# Tuning a minibinder against a PqqD family chaperone

The target is an HPr-rel-A system PqqD family peptide chaperone from Nitrosomonas sp., or possibly one domain of it. Its binding site is mostly strand, with exposed aromatic side chains among charged ones.

Target sequence: MVEGFYPTQAHYSSFVEECWKTLNYGSLIIEEWDGEFTVFQPDAGKTHYLNEMSVQILIYIENNAPAALSTADICDYLVKKFQLQTDTAFPKQINKTLRRFDELGLVKQIS

Starting binder, 64 residues: VPSEWEKLFDRVLSVVKDPGLRRILEAIRETIRSGRVSGEQIEELLEFVRGILEREERRLAEAQ

Predicted complex (target, then binder):
């Protein structure tokens, strides 16, 4: 296998079409405590512990409102912000996080 | 008349000093007071608050 033949577009193809917006971000209470972030959703009556990368996903999506962000856009931001060395699994990991956030009512998939 | 869960908040807010964590604890208390969350949701929130209290009390005991 020749490494130069991996089509970069192909492993991002579905991730440029799925787009996300935050839900009720303005009502969330997010505070750092003991090296982690605590998130309280008053409307859902739920608490979560999130790491910094997960919180930065929420912040980045909210800061780009009213425009929705694709999974690919979020991945590109995180790679740059955290200076990550990533592989082909990274976009799938971020998609998994975003789907979990959707289940929790923190984000919504728009497309 | 304070309920058992109100006493929990009195205690945890007496030991927690971090302003952000205090803000979260006060918001949880108000959410429970609102009556808009189910008994299951209240139980989960109280377990979270008890966890905070236990960690803070352990931390204070170790500082002595």
């Amino acid at each position: 296998m020749v490494e130069g033949f991996y089509p970069t577009q192909a492993h991002y193809s579905s991730f440029v079409e799925e787009c996300w917006k935050t839900l009720n971000y303005g009502s969330l209470i997010i505070e750092e405590w003991d090296g982690e972030f605590t998130v309280f959703q008053p409307d859902a009556g739920k608490t979560h512990y999130l790491n910094e990368m997960s919180v930065q996903i929420l912040i980045y999506i909210e800061n780009n409102a009213p425009a929705a962000l694709s999974t690919a856009d979020i991945c590109d931001y995180l790679v740059k912000k955290f200076q990550l060395q990533t592989d082909t699994a990274f976009p799938k990991q971020i998609n998994k996080t975003l789907r979990r956030f959707d289940e929790l009512g923190l984000v919504k998939q728009i497309s | 008349v304070p309920s058992e869960w109100e006493k929990l908040f009195d205690r945890v807010l007496s030991v927690v000093k971090d302003p952000g964590l205090r803000r979260i604890l006060e918001a949880i208390r108000e959410t429970i007071r609102s009556g808009r969350v189910s008994g299951e949701q209240i139980e989960e929130l109280l377990e979270f608050v008890r966890g905070i209290l236990e960690r803070e009390e352990r931390r204070l005991a170790e500082a002595q």

Binder helices 2 and 3 lie across the site. All structures and binding effects here are computed, not measured. Each design mutates the parent, the best binder so far. Target residues are labelled as such; all others are the binder's.

## 1. Positions 31, 44 and 59

The mutations are T to Y at position 31, E to S at 44 and R to K at 59. T31 touches target F40, E44 salt-bridges target K46, and R59 grazes target W33.

The predicted grip loosens, and no reliable complex emerges. Losing the salt bridge may contribute.

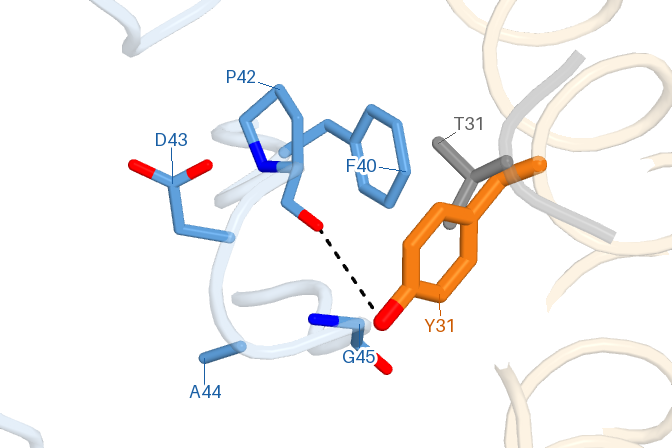
T to Y at position 31 near target F40 and P42, with the old side chain gray, the new one orange and target residues blue. The close-ups each come from a single predicted structure, whose polar contacts are dashed; only those that persist from model to model count as bonds in the text.

## 2. Positions 21, 24 and 41

L becomes F at position 21, I becomes R at 24, and Q becomes R at 41. L21 meets target W33, I24 rests on target I29, E31 and T38, and Q41 hydrogen-bonds to the backbone of target A44.

Modelled binding is impaired, with placement uncertain. Arginine's charge may be hard to bury at 24.

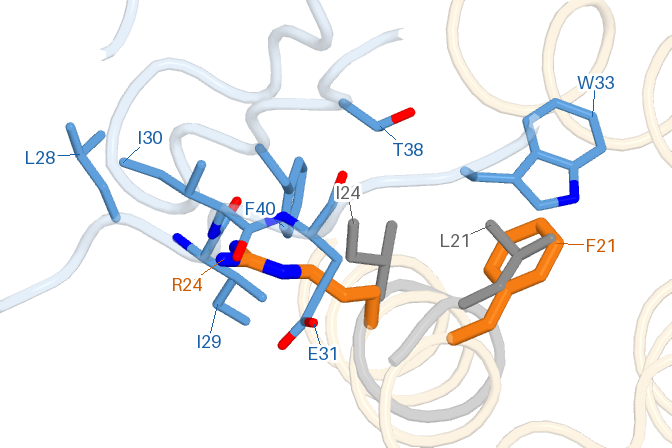
F21 and R24 overlaid on the parent's pose near target I29, E31 and W33.

## 3. Positions 24 and 55

I becomes L at position 24, and R becomes F at 55. I24 contacts target I29, E31 and T38; R55 lies against target W33 and salt-bridges target D34.

This is likely an improvement and becomes the parent. L24 touches target I29, T38 and F40, F55 touches target W33 and D34, and F48 also reaches target W33. Better nonpolar packing may outweigh the lost bridge and D18's new proximity to the like-charged target E31.

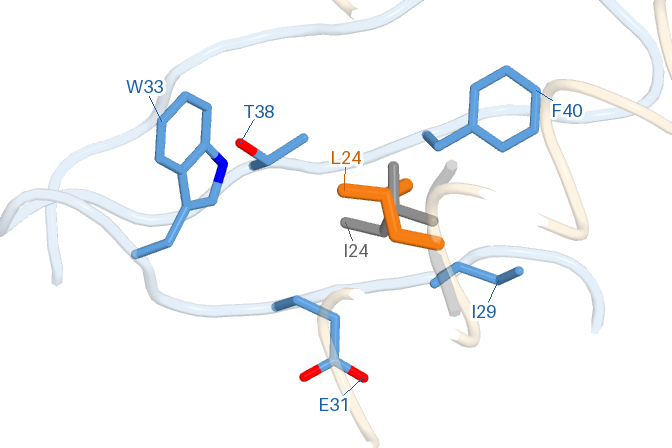
I to L at position 24 among target I29, T38 and F40.

## 4. Positions 23, 27 and 48

W replaces R at position 23, A at 27 and F at 48. R23 salt-bridges target E31, A27 touches target F40, and F48 contacts target W33, T38, T47 and Y49.

The binder probably holds far less tightly and has no dependable pose. So much added bulk could keep the helices from seating.

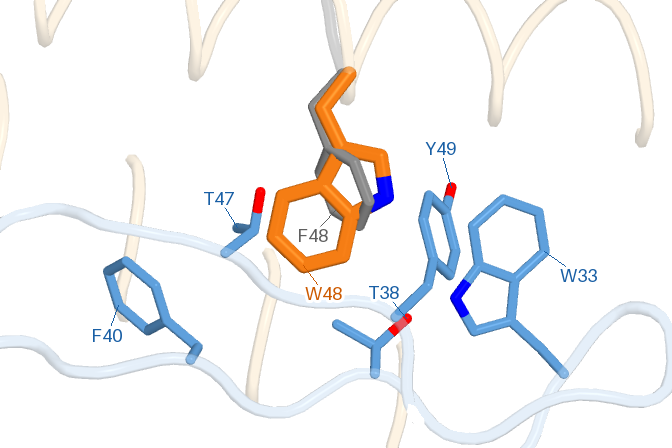
W48 overlaid on the parent's pose near target T38, T47 and Y49.

## 5. Positions 27 and 52

A becomes W at position 27, and I becomes Q at 52. The old residues touch target F40 and W33, respectively.

The computed outcome is a steep decline, with the pose unresolved. Crowding at 27 or lost nonpolar contact at 52 could be responsible.

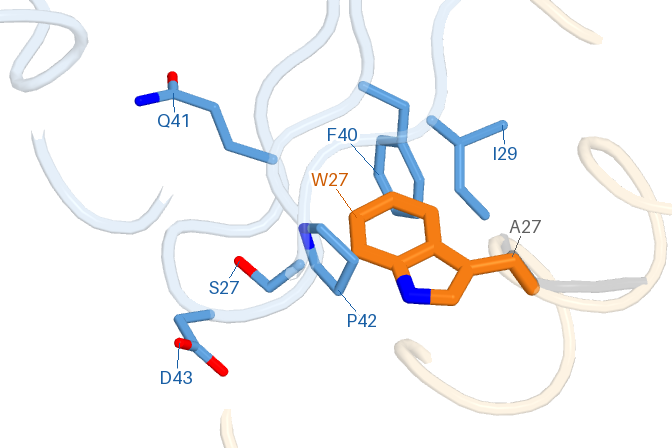
W27 overlaid on the parent's pose near target I29 and F40.

## 6. Positions 23, 24 and 27

R becomes K at position 23, L becomes Y at 24, and A becomes L at 27. R23 pairs with target E31, while L24 and A27 share target F40.

This binder is predicted to be greatly impaired relative to the parent, and cannot be placed reliably. Enlarging neighbours on one helix face may overfill the space.

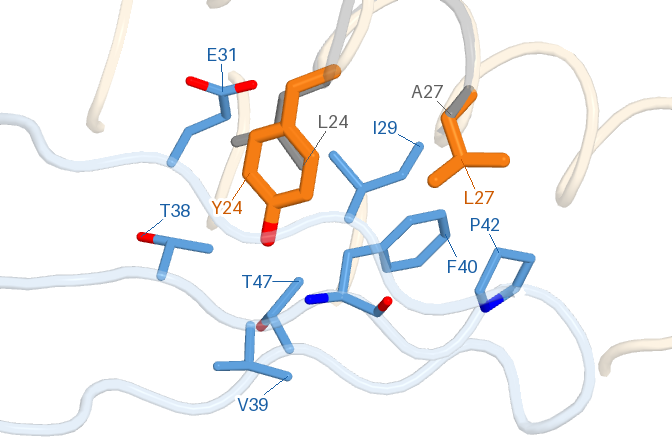
Y24 and L27 overlaid on the parent's pose near target I29, T38 and F40.

## 7. Positions 27, 28 and 31

A becomes V at position 27, I becomes K at 28, and T becomes A at 31. The old residues all surround target F40.

The modelled grip loosens sharply, leaving no trustworthy pose. The cluster's fit around the ring is plausibly disrupted.

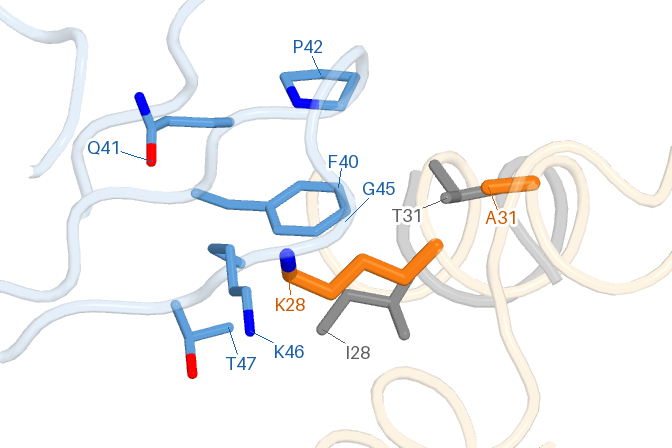
K28 and A31 overlaid on the parent's pose near target F40 and P42.

## 8. Positions 24, 27 and 28

L becomes K at position 24, A becomes E at 27, and I becomes M at 28. Each old residue touches target F40.

The prediction is much weaker binding, without a settled geometry. Charges pressed against a nonpolar patch probably lose favourable contact with water.

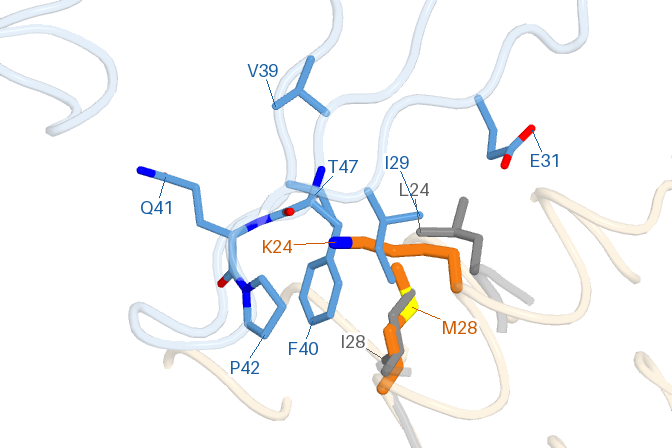
K24 and M28 overlaid on the parent's pose near target I29 and F40.

## 9. Positions 21 and 45

L becomes F at position 21 and I at 45. These leucines touch target W33 and G45, respectively.

This is likely a major setback, and the binder's position is uncertain. Both mutations stay nonpolar, so shape may be the problem.

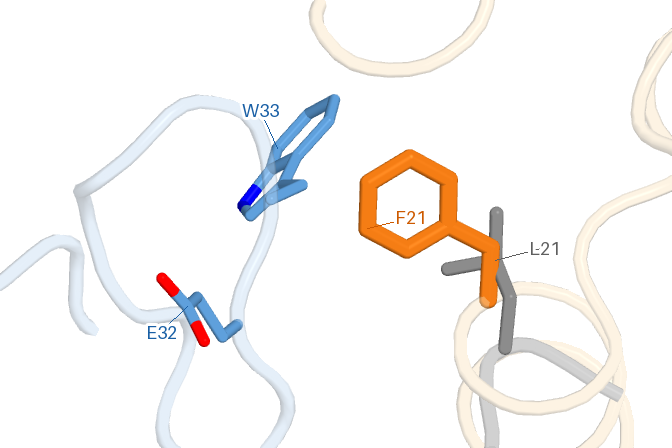
L to F at position 21 near target E32 and W33.

## 10. Positions 29, 31, 37 and 55

R becomes Q at position 29, T becomes H at 31, V becomes Y at 37, and F becomes R at 55. R29 has no lasting target contact, T31 touches target F40, V37 brushes target G45, and F55 meets target W33 and D34.

The binder probably holds far more tightly, and becomes the parent. H31 spans target F40 and P42. Y37 hydrogen-bonds to the backbone of target P42 and lies against target G45. R55 keeps contact with target W33 while salt-bridging target D34 and E36. Elsewhere, R36 pairs with target D43, and D18 leaves target E31. The wider polar network may explain the gain, though no mutation is isolated.

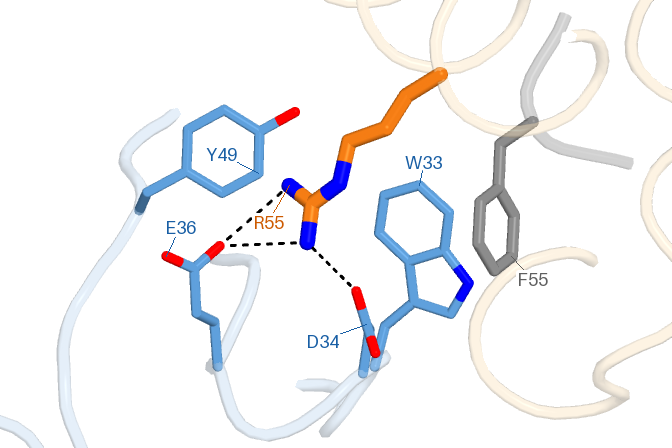
F to R at position 55 beside target W33, D34 and E36.

## 11. Positions 1, 18 and 42

V becomes S at position 1, D becomes A at 18, and I becomes V at 42. Only D18 reaches the target, grazing its E32.

Computed binding improves, and the mutations are kept. None of the new residues contacts the target steadily. Removing an acid near an acidic surface may help, but the contacts offer no firm explanation.

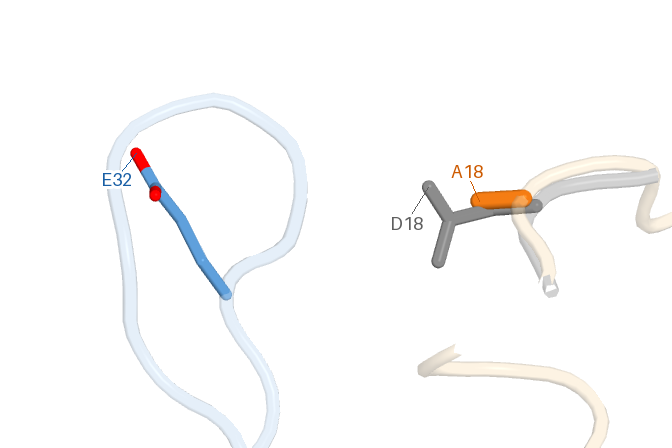
D to A at position 18 near target E32.

## 12. Positions 2, 45 and 62

P becomes S at position 2, L becomes N at 45, and E becomes A at 62. Only L45 engages the target, at its F40, G45 and K46.

Predicted binding falls far below the parent's. N45 hydrogen-bonds to the backbone of target G45 but gives up leucine's packing, apparently a poor trade. L24 also loses contact with target V39.

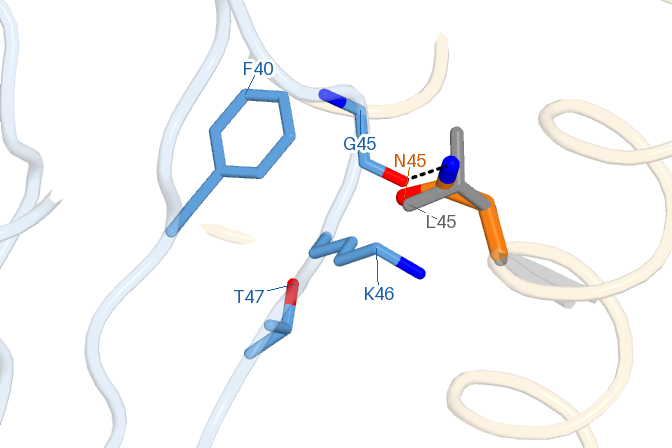
L to N at position 45 near target F40, G45 and K46.

## 13. Positions 45 and 54

L becomes N at position 45, and E becomes A at 54. L45 covers target F40, G45 and K46; E54 has no steady target contact.

The predicted grip loosens greatly, with the same contact changes as in design 12. Because the accompanying mutations differ, N45 is the likely cause in both.

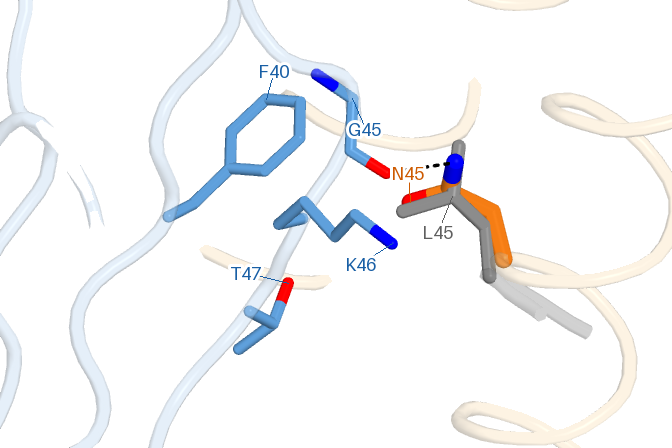
L to N at position 45 beside target F40, G45 and K46.

## 14. Positions 28, 41, 48 and 56

I becomes F at position 28, Q becomes L at 41, F becomes M at 48, and E becomes L at 56. I28 touches target F40, and F48 covers target T38, T47 and Y49. Q41 and E56 hydrogen-bond to target A44 and W33, respectively.

Modelled binding is severely impaired, with no credible pose. Leucine cannot make side-chain hydrogen bonds, and methionine may replace a flat ring poorly.

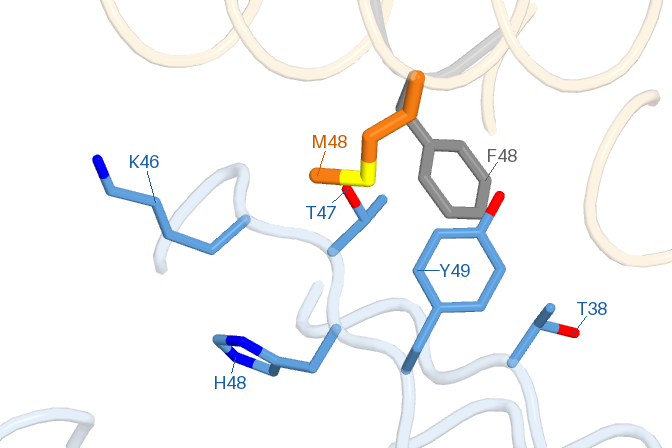
M48 overlaid on the parent's pose near target T38, T47 and Y49.

## 15. Positions 36, 41 and 48

R becomes A at position 36, Q becomes L at 41, and F becomes K at 48. R36 only skims target P42 and D43 here, Q41 bonds to target A44, and F48 covers target T38, T47 and Y49.

This is likely a large setback, and placement is unreliable. Losing Q41's amide or F48's ring could account for it.

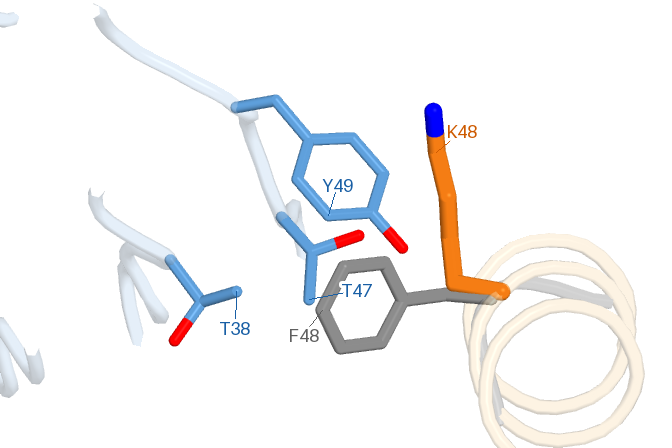
K48 overlaid on the parent's pose near target T38, T47 and Y49.

## 16. Positions 24, 26 and 56

L becomes Q at position 24, E becomes S at 26, and E becomes A at 56. L24 touches target I29, E31, T38, V39 and F40. E26 has no steady target contact, and E56 touches and hydrogen-bonds to target W33.

The binder probably holds more tightly, and becomes the parent. Q24 retains most of the packing while hydrogen-bonding to the backbone of target I29 and T38 and to that threonine's side chain. A56 still touches target W33, and R59 settles against target W33 and D34. Satisfying polar strand groups may help, as may shedding acids near an acidic patch.

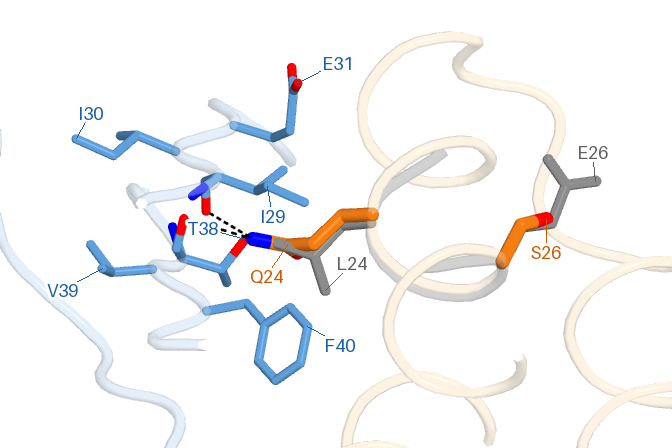
L to Q at position 24 and E to S at 26, with target I29, T38 and F40.

## 17. Positions 28, 41, 48 and 55

I becomes M at position 28, Q becomes H at 41, F becomes L at 48, and R becomes Q at 55. I28 meets target F40, Q41 bonds to target A44, F48 covers target T38, T47 and Y49, and R55 salt-bridges target D34 and E36.

Computed binding declines steeply, with the pose in doubt. Lost charge pairing and a smaller residue at 48 may both contribute.

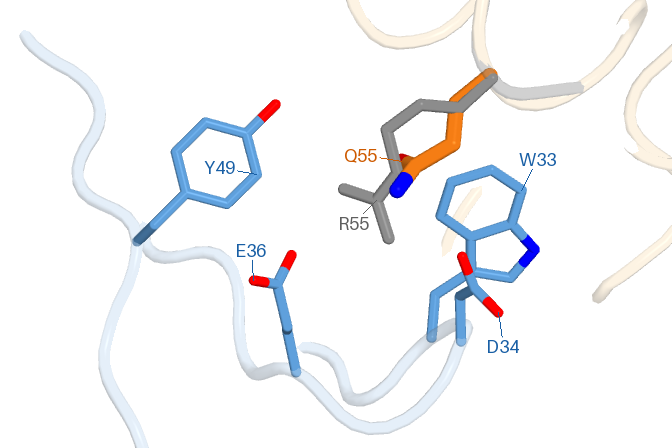
Q55 overlaid on the parent's pose near target W33, D34 and E36.

## 18. Positions 20, 48, 52 and 55

G becomes H at position 20, F becomes Y at 48, I becomes L at 52, and R becomes I at 55. G20 grazes target E31, F48 and I52 share target Y49, and R55 pairs with target D34 and E36.

Predicted binding is far poorer than the parent's, and no firm pose emerges. Reshaped packing or the missing salt bridges could be responsible.

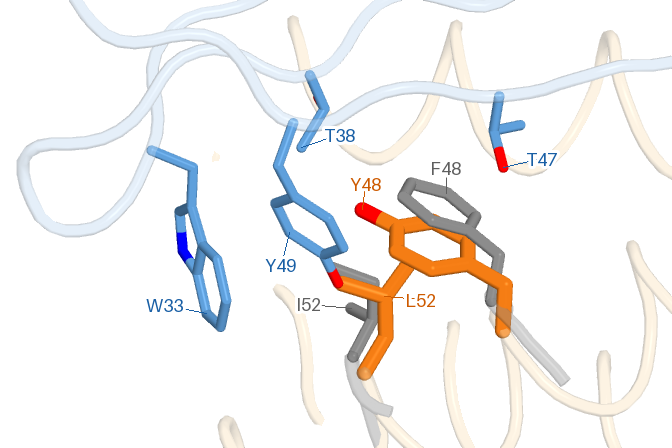
Y48 and L52 overlaid on the parent's pose near target W33, T47 and Y49.

## What the predictions favor

Design 16 is the best overall, with a confidently modelled interface and far better predicted binding than the start.

Final binder: SPSEWEKLFDRVLSVVKAPGLRRQLSAIQEHIRSGRYSGEQVEELLEFVRGILERAERRLAEAQ

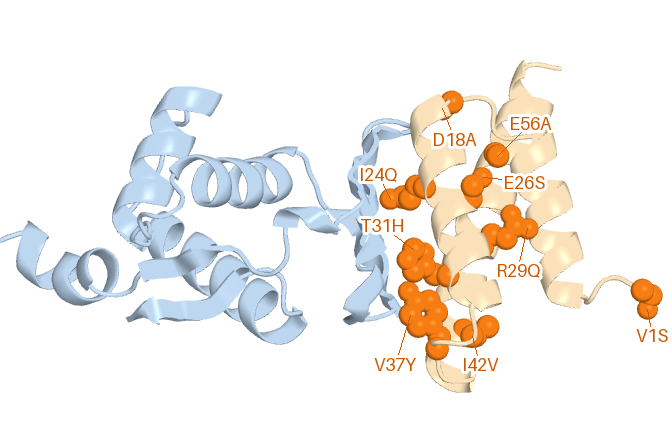
The final complex, target pale blue and binder pale orange, with side chains that differ from the start as orange spheres.

The predictions favor close packing around the target's aromatic rings. Target F40 is surrounded by small A27, aliphatic I28 and L45, and H31. Target W33 is met by L21, I52, R55, A56 and R59, while F48 covers target T38, T47 and Y49.

Polar residues appear most useful when they have partners and preserve packing. Q24, Y37 and Q41 hydrogen-bond to the target backbone. R23, R55 and R59 face the target's acidic residues, and E44 pairs with target K46.

The clearest thing to avoid is trading leucine's packing at 45 for an asparagine hydrogen bond. Designs that enlarge A27, put a charge or a ring at 24, or replace I28, Q41, F48 or I52 also have poorer predicted binding. Those mutations always come in groups, so each individual preference remains an inference.